# Side-chain swaps in a nanobody against a YjzC family protein

The target was a YjzC family protein from Planctomycetia, possibly a single domain of it.

Target sequence: MSTSTQVRIHTGQPCPASGIYRFDGYLDGTIYPSPLPGEREVALSRPNIAPPIRSANKGCFWLLVRPS

Starting nanobody, numbered sequentially along the chain: QVQLVESGGGLVQAGDSLRLSCAASGRTSRTYIDGWFRQALGKEREFVAVIMWNNGPRYYTDSVKGRFTISRDNAKNTVYLQMNSLKPEDTAVYYCARLVARDDSQSFGGANETYWGQGTQVTVSS

Predicted starting complex, target first:
């Protein structure tokens, strides 16, 4: 799969592009605890705020994987 | 329905301090993030500061670190932004926002909802 640009945002950042985002690690540099299955992807609409991983109560990075 | 109302904006001189308040009213589902955002003329709305869950981690944009402090008073359902050492570059309309669960379920994959305030103008003259 070819992509020329990756949109990566963090918890609290207004979403710059609508689409499906995938968990890309916690802001503290860890990947634990593992997000629950329903938390690994999130649908975001511009300009709504990127969420945390609720089960971990931690902020994280989100990578745009399916633009809408 | 949640309503957010900002207050505390105004015209100040560089170096001054201001404290913004964001009072929330109405029915509130589970809150995950409270935050402050700003939009300068001709620019996109940008993240300034967010606070996660009660007394949780706080995150700030780099240009305000050390000068701005976000805090939350859960008893008053109010979020504050203490802005010290203000600079002309801080001139913007400041918005508060709240990210909540769309419903009261504990579904971790469930939808979120963002509520925005109407904004308060902060102008910092040199």
């Amino acid at each position: 799969m070819s992509t020329s640009t990756q949109v990566r945002i963090h918890t609290g950042q207004p979403c710059p592009a609508s689409g499906i985002y995938r968990f890309d690690g916690y802001l503290d540099g860890t990947i634990y605890p593992s997000p629950l299955p329903g938390e690994r992807e999130v649908a975001l609409s511009r300009p709504n705020i990127a969420p945390p991983i609720r089960s971990a109560n931690k902020g994280c990075f989100w990578l745009l994987v399916r633009p809408s | 329905q949640v309503q957010l109302v900002e207050s505390g904006g105004g015209l100040v001189q560089a170096g001054d301090s201001l404290r913004l308040s964001c009072a929330a009213s109405g029915r509130t589902s589970r809150t995950y993030i409270d935050g402050w955002f700003r939009q300068a003329l001709g620019k996109e709305r940008e993240f300034v500061a967010v606070i996660m869950w009660n007394n949780g981690p706080r995150y700030y944009t780099d240009s305000v670190k050390g000068r701005f402090t976000i805090s939350r008073d859960n008893a008053k359902n109010t979020v504050y932004l203490q802005m010290n050492s203000l600079k002309p570059e801080d001139t913007a309309v400041y918005y508060c926002a709240r990210l909540v669960a769309r419903d009261d379920s504990q579904s971790f994959g469930g939808a979120n909802e963002t509520y925005w305030g109407q904004g308060t103008q902060v102008t910092v003259s040199s």

All structures and effects on binding were computed with a model, not measured.

## Round 1

Glutamine in place of Phe108 and arginine in place of Gly109, both in the binder's CDR3, were expected to leave affinity for the target about the same. The phenylalanine had rested against the target's Leu36, Glu39, Arg54 and Ser55, whereas glutamine only grazed Gly38 and Arg54. Arg109, like the glycine, merely brushed Gly38, and the binder's Gly110 lost its backbone hydrogen bond to Arg54. The contacts did not explain why these losses cost so little. The starting design remained the baseline.

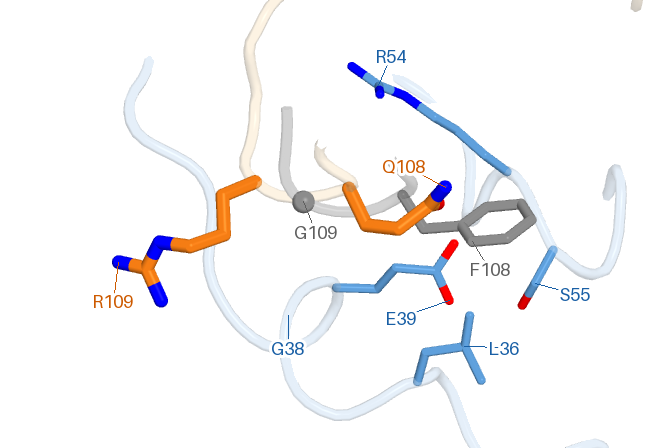
Glutamine in place of Phe108 and arginine in place of Gly109, with old side chains gray, new ones orange and the target's Leu36, Gly38, Glu39, Arg54 and Ser55 blue. Each close-up shows one of several predicted models, with close polar atoms joined by dashes; the text counts only contacts that most of the models share.

## Round 2

The variant with leucine in place of Phe108 and isoleucine in place of Thr114 was predicted to bind far less avidly than the baseline. It could not be placed reliably on the target. Besides the aromatic ring, it gave up a CDR3 threonine that had touched the target's Asn48 and Ile49 and hydrogen-bonded to the Ile49 backbone. This round could not separate the two swaps, and neither was kept.

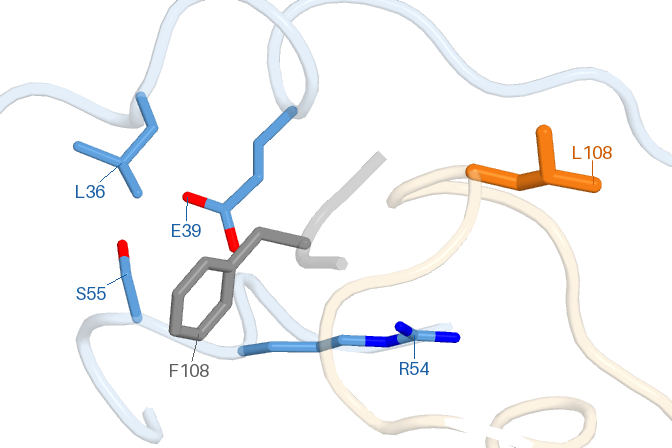
Leucine in place of Phe108, overlaid on the baseline pose beside the target's Leu36, Glu39, Arg54 and Ser55.

## Round 3

For glutamate in place of Leu99, in CDR3, predicted binding was much lower. Leucine had lain against the target's Pro51, and the variant had no dependable docked structure. A carboxylate is costly to strip of water, and a proline ring probably offered nothing in return. Leu99 stayed.

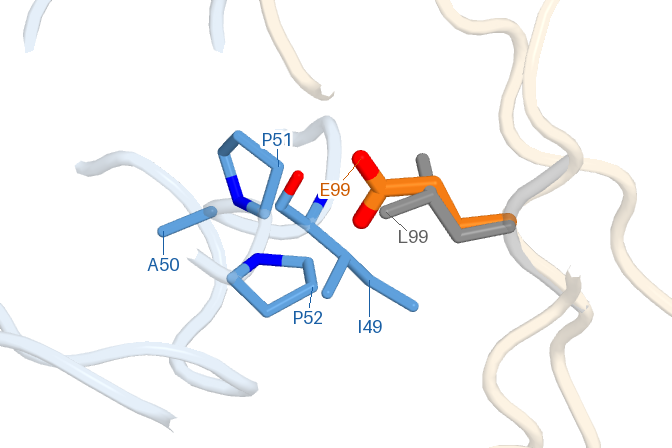
Glutamate in place of Leu99, overlaid on the baseline pose near the target's Ile49, Ala50, Pro51 and Pro52.

## Round 4

Arginine was tried in place of Val50, in CDR2; binding dropped sharply, according to the model. Valine had sat against the target's Gly12, and with arginine the binding geometry became uncertain. Glycine lets a partner approach the backbone closely, which probably suited a compact, nonpolar side chain and left no room for a long, charged one. The swap was discarded.

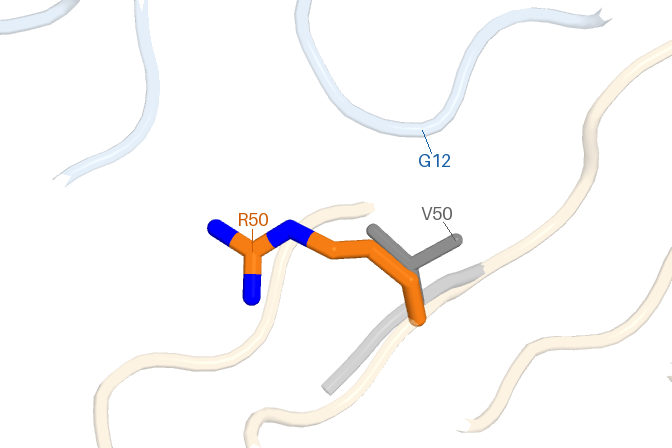
Arginine in place of Val50, overlaid on the baseline pose at the target's Gly12.

## Round 5

Threonine in place of the binder's Ser107 was expected to leave affinity essentially intact. The backbone of this CDR3 serine had hydrogen-bonded to the target's Arg54, while threonine made no lasting contact. That bond appeared dispensable on its own, and the baseline stood.

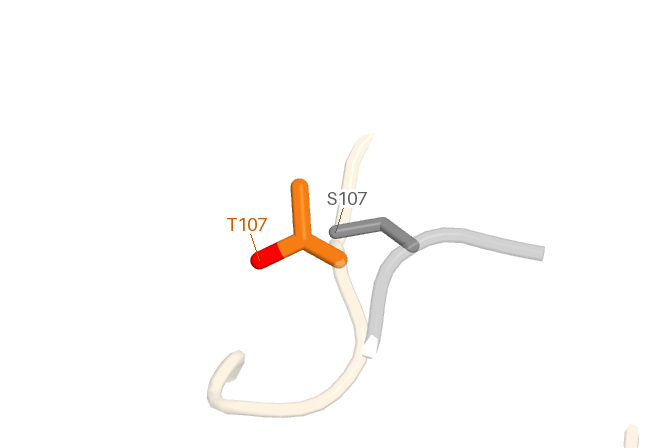
Threonine in place of Ser107, with no target residue near enough to be drawn.

## Round 6

The variant with serine in place of Gly109 was predicted to bind about as well as the baseline. Serine turned a glancing contact with the target's Gly38 into a fuller one, but presumably buried too little surface to matter. Together with round 1, this suggested a tolerant position at the edge of the interface. Glycine was retained.

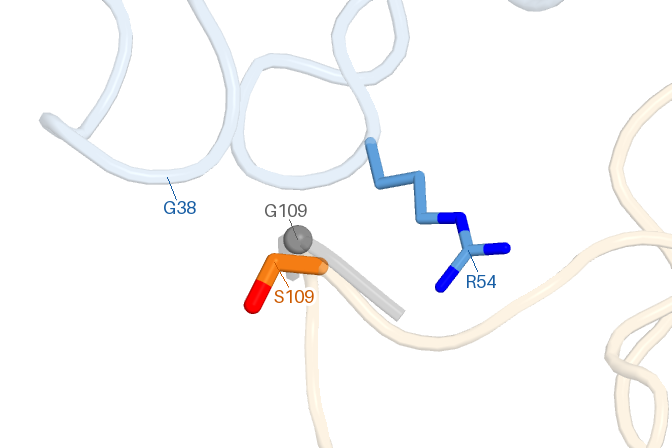
Serine in place of Gly109, beside the target's Gly38 and Arg54.

## Round 7

For isoleucine in place of Thr114, now on its own, computed binding was far lower. No trustworthy complex emerged. Both residues branch at the beta carbon, but isoleucine is larger and lacks the hydroxyl that probably formed the hydrogen bond to the backbone of the target's Ile49. This swap alone was enough to account for round 2, leaving the effect of Leu108 unknown. Thr114 stayed.

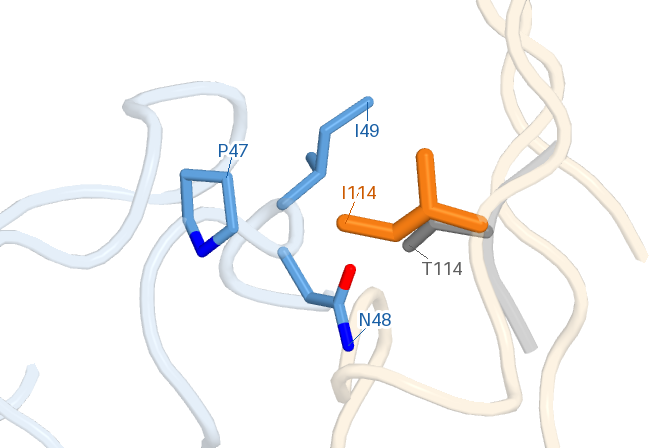
Isoleucine in place of Thr114, overlaid on the baseline pose near the target's Pro47, Asn48 and Ile49.

## Round 8

Valine in place of Phe108 and leucine in place of Gly110 were tried together; modelled binding fell. Valine only skimmed the target's Gly38 and Glu39, and Leu110 met the target's Val42. The backbone hydrogen bonds to Arg54 from binder positions 107 and 110 both disappeared. Each had been lost before without evident cost, so their joint loss, or reduced loop flexibility without the glycine, may have mattered. Neither swap could be singled out, and both were dropped.

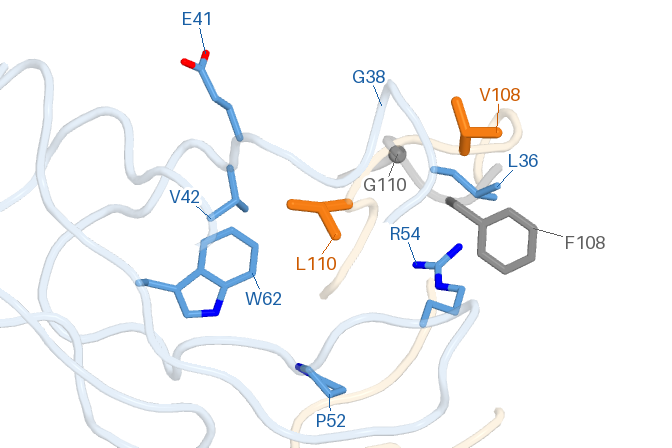
Valine in place of Phe108 and leucine in place of Gly110, among target residues including Leu36, Gly38, Val42 and Arg54.

## Round 9

Threonine in place of the binder's Val50 was expected to lower affinity. It still met the target's Gly12, but the framework residue Trp116 lost contact with the target's Ile49. Because threonine is nearly the same shape as valine, its polar hydroxyl was the likely cause. As in round 4, the position seemed to prefer a small hydrocarbon side chain, and valine stayed.

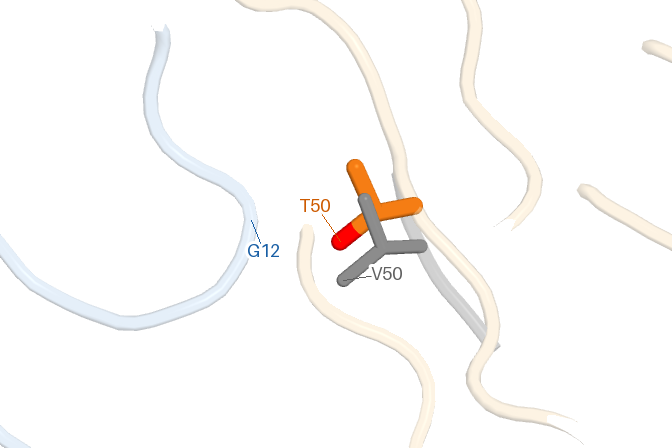
Threonine in place of Val50, beside the target's Gly12.

## Round 10

The variant with tyrosine in place of Phe108 was predicted to bind with much the same avidity as the baseline. Its ring preserved the contacts with the target's Leu36, Glu39, Arg54 and Ser55, and the added hydroxyl brought no apparent benefit. Elsewhere, a salt bridge between the binder's framework Glu44 and the target's Arg46 vanished, seemingly at little cost. The baseline was unchanged.

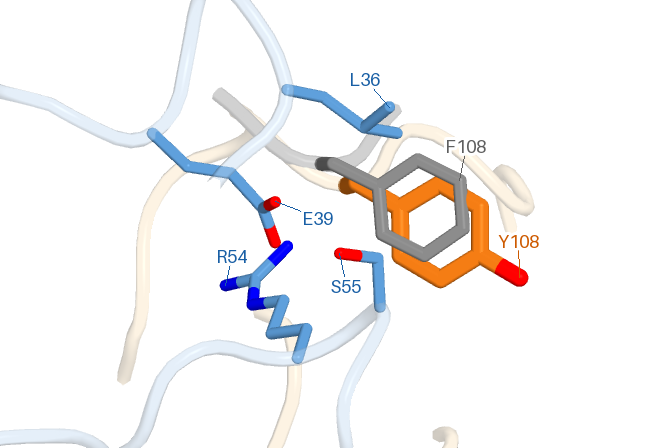
Tyrosine in place of Phe108, with the target's Leu36, Glu39, Arg54 and Ser55.

## Round 11

For asparagine in place of Tyr59 combined with valine in place of Leu99, predicted binding was much lower. The CDR2 tyrosine had covered the target's Leu27 and Gly59, and the leucine its Pro51, but the variant could not be docked with confidence. Both swaps shortened side chains that met nonpolar surface, so either could have been responsible. Neither was carried forward.

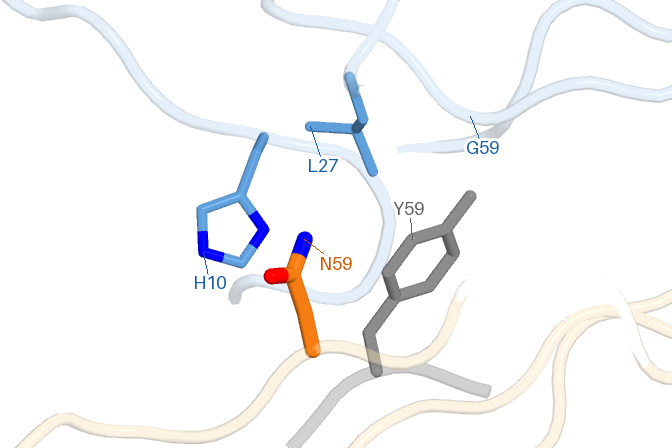
Asparagine in place of Tyr59, near the target's His10, Leu27 and Gly59.

## Round 12

Asparagine in place of Ile33 and glutamate in place of Ala97 were tried as a pair; binding dropped steeply in the model. Ile33, in CDR1, had leaned on the target's Pro52, while Ala97, at the base of CDR3, had lightly touched its Ile49. The variant's position on the target was unresolved. Bringing polar groups to this hydrophobic stretch probably hurt, although the share of each swap was unknown. Both were set aside.

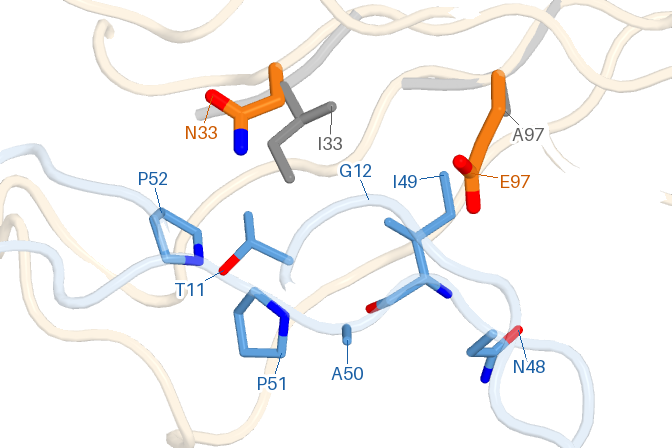
Asparagine in place of Ile33 and glutamate in place of Ala97, overlaid on the baseline pose near target residues including Ile49, Pro51 and Pro52.

## Round 13

Phenylalanine in place of the binder's Ala101 was expected to raise affinity. This CDR3 alanine had made no persistent contact, whereas the ring reached the target's Pro51, Pro52 and Arg54. Aromatic faces stack well against proline rings and arginine side chains, which plausibly explained the gain.

Other binder residues adjusted. Tyr32 lost its contacts with Pro52 and Arg54, including a hydrogen bond, while Thr31 gained Arg54, Met52 gained Asn57 and Leu99 gained Ile49. The Phe101 variant became the baseline.

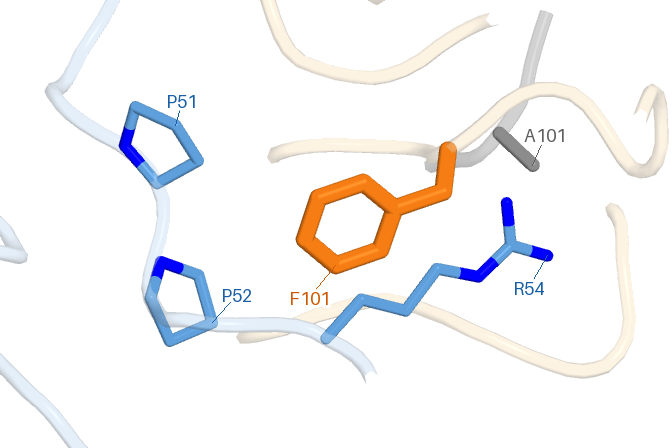
Phenylalanine in place of Ala101, with the target's Pro51, Pro52 and Arg54.

## Round 14

The variant with glutamate in place of Leu99, this time alongside Phe101, was predicted to bind far less avidly than the baseline. Leucine had bridged the target's Ile49 and Pro51, and with glutamate the model again found no convincing arrangement. The added ring evidently could not offset a charge on this nonpolar surface. Leucine was retained.

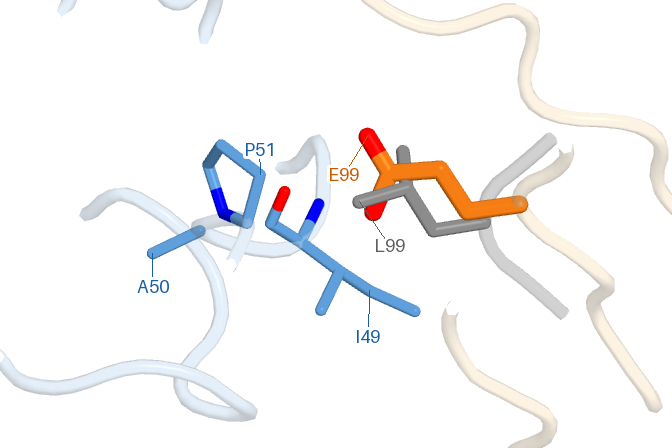
Glutamate in place of Leu99, near the target's Ile49, Ala50 and Pro51.

## Round 15

For asparagine in place of Met52, in CDR2, computed binding was far lower. Methionine had touched the target's Thr11, Pro52 and Asn57. Asparagine kept Pro52 and hydrogen-bonded to Asn57, but no longer reached Thr11. Elsewhere, the binder's Phe108 gained contact with the target's Pro51, and Thr114 stopped nestling against Ile49. The new hydrogen bond apparently could not make up for the loss of a hydrophobic side chain, and the swap was rejected.

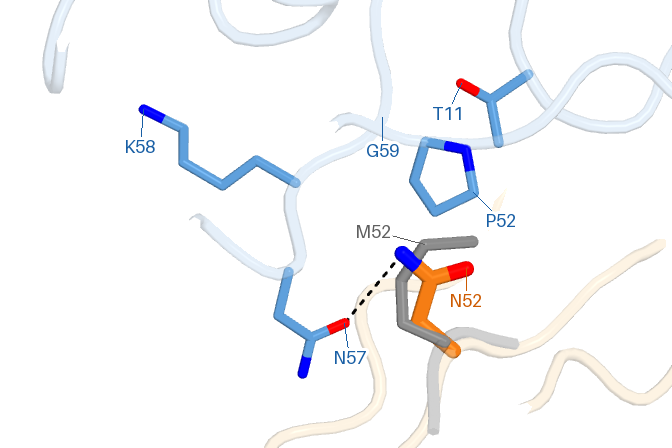
Asparagine in place of Met52, with the target's Thr11, Pro52, Asn57, Lys58 and Gly59.

## Round 16

Phenylalanine was tried in place of Leu99; predicted binding fell sharply. The ring kept the target's Ile49 but lost Pro51, and the binder shifted on the target. Its Phe37, Met52 and Phe108 parted from the target's Gly12, Asn57 and Glu39, respectively. With the glutamate results, this suggested that position 99 needed the right shape as well as hydrophobicity. Leu99 stayed.

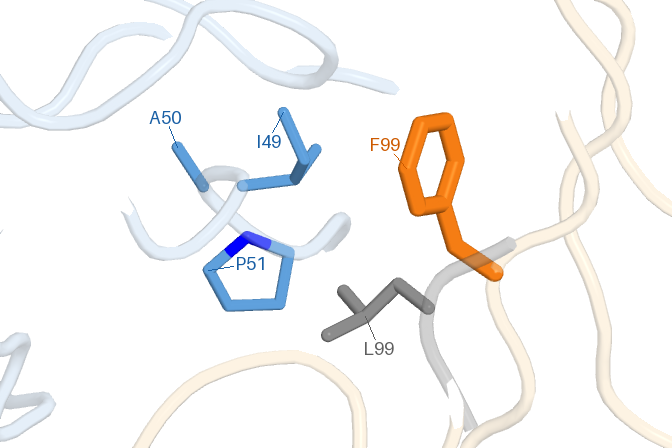
Phenylalanine in place of Leu99, beside the target's Ile49, Ala50 and Pro51.

## Round 17

Leucine in place of Trp53 and tyrosine in place of Gln106 in the binder were expected to raise affinity. In CDR2, leucine gave up the tryptophan's contact with the target's Arg54 but still touched Asn57 and kept the backbone hydrogen bond to it. The neighboring Met52 lost its contact with Asn57.

In CDR3, glutamine had made no consistent contact. Tyrosine settled against the target's Leu36, Glu39, Arg54 and Ser55, the patch Phe108 had covered in the starting design, and formed a backbone-to-backbone hydrogen bond with Glu39. These contacts offered a plausible explanation, but neither swap was tested alone. Both entered the baseline.

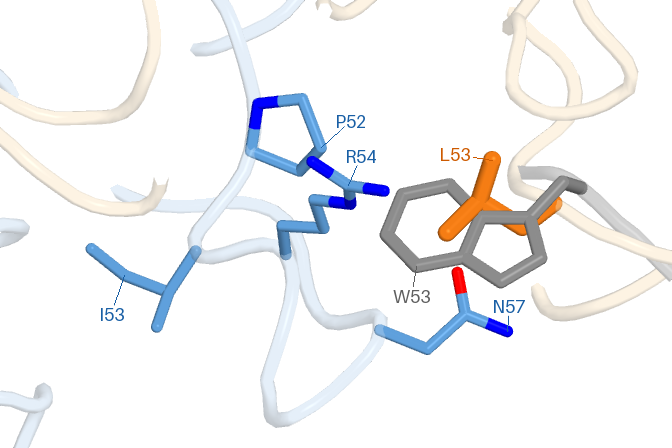
Leucine in place of Trp53, with the target's Pro52, Ile53, Arg54 and Asn57.

## Round 18

The variant with histidine in place of Tyr106 and phenylalanine in place of Ser107 was predicted to bind less avidly than the baseline. Histidine made only faint contact with the target's Glu39 and Arg54, and the backbone hydrogen bond was gone. Phe107, like the serine, just grazed the target's Gly38. The smaller, more polar ring at 106 seemed the likelier cause, though it was not isolated. Neither swap was kept.

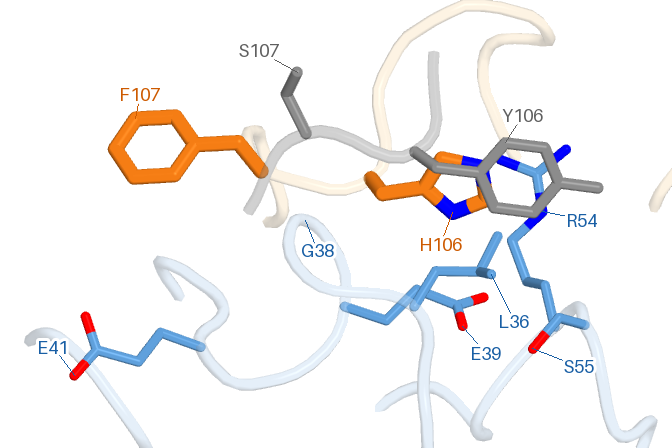
Histidine in place of Tyr106 and phenylalanine in place of Ser107, near target residues including Leu36, Gly38, Glu39 and Arg54.

## Round 19

For leucine in place of Met52, predicted binding was higher. Methionine had touched the target's Thr11 and Pro52; leucine kept Pro52 and exchanged Thr11 for Asn57 and Lys58. Asparagine had also lost Thr11 in round 15, so that contact was unlikely to be decisive. Leucine resembles asparagine in shape but is nonpolar, which pointed to hydrophobic packing as the requirement here. The swap was kept.

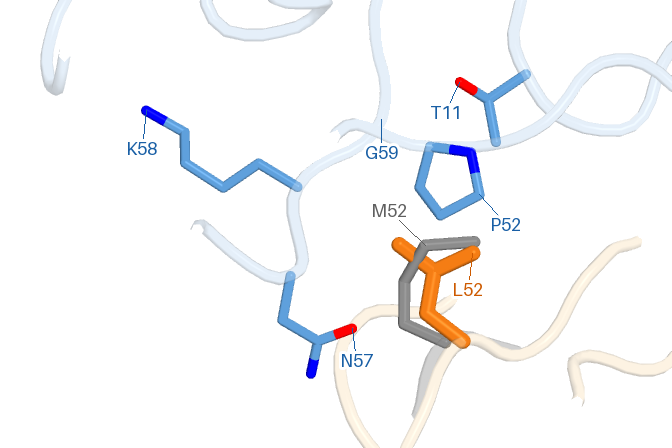
Leucine in place of Met52, with the target's Thr11, Pro52, Asn57, Lys58 and Gly59.

## The resulting design

The best design carried leucine in place of both Met52 and Trp53, phenylalanine in place of Ala101 and tyrosine in place of Gln106. It had a confidently modelled interface and was predicted to bind far better than the starting nanobody.

Final sequence: QVQLVESGGGLVQAGDSLRLSCAASGRTSRTYIDGWFRQALGKEREFVAVILLNNGPRYYTDSVKGRFTISRDNAKNTVYLQMNSLKPEDTAVYYCARLVFRDDSYSFGGANETYWGQGTQVTVSS

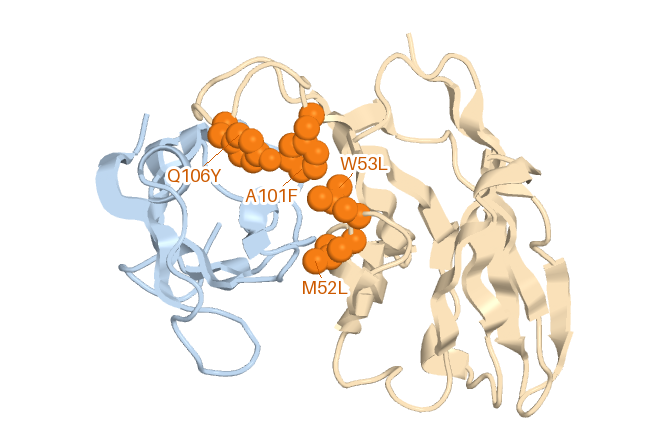
The whole final complex, with the target pale blue, the binder pale orange and the side chains that differ from the start as orange spheres.

## What the predictions favored

The predictions favored nonpolar cover for the target's loop from Ile49 to Pro52, supplied by the binder's Ile33, Leu52, Leu99 and Phe101, with Phe37 and Trp116 from the framework. Leucine suited positions 52 and 99, and an aromatic ring suited 101. Around this core, they favored a small nonpolar residue at binder position 50 against the target's Gly12, and threonine at 114 to hydrogen-bond with the target's Ile49 backbone.

On evidence from paired swaps only, they also favored tyrosine at binder position 106 over the target's Leu36, Glu39 and Arg54, leucine at 53 beside its Asn57, and keeping Tyr59 against its Leu27 and Gly59. Binder positions 107 to 109 were comparatively tolerant in the starting design, and Phe108 ended up beside the target's Glu41 and Val42.

The changes to avoid were charge at binder positions 50 and 99, polar groups at 50 and 52, a bulky ring at 99, and isoleucine at 114. Overall, the model preferred well-fitted hydrophobic and aromatic side chains, with polar groups retained where they had a partner on the target's backbone.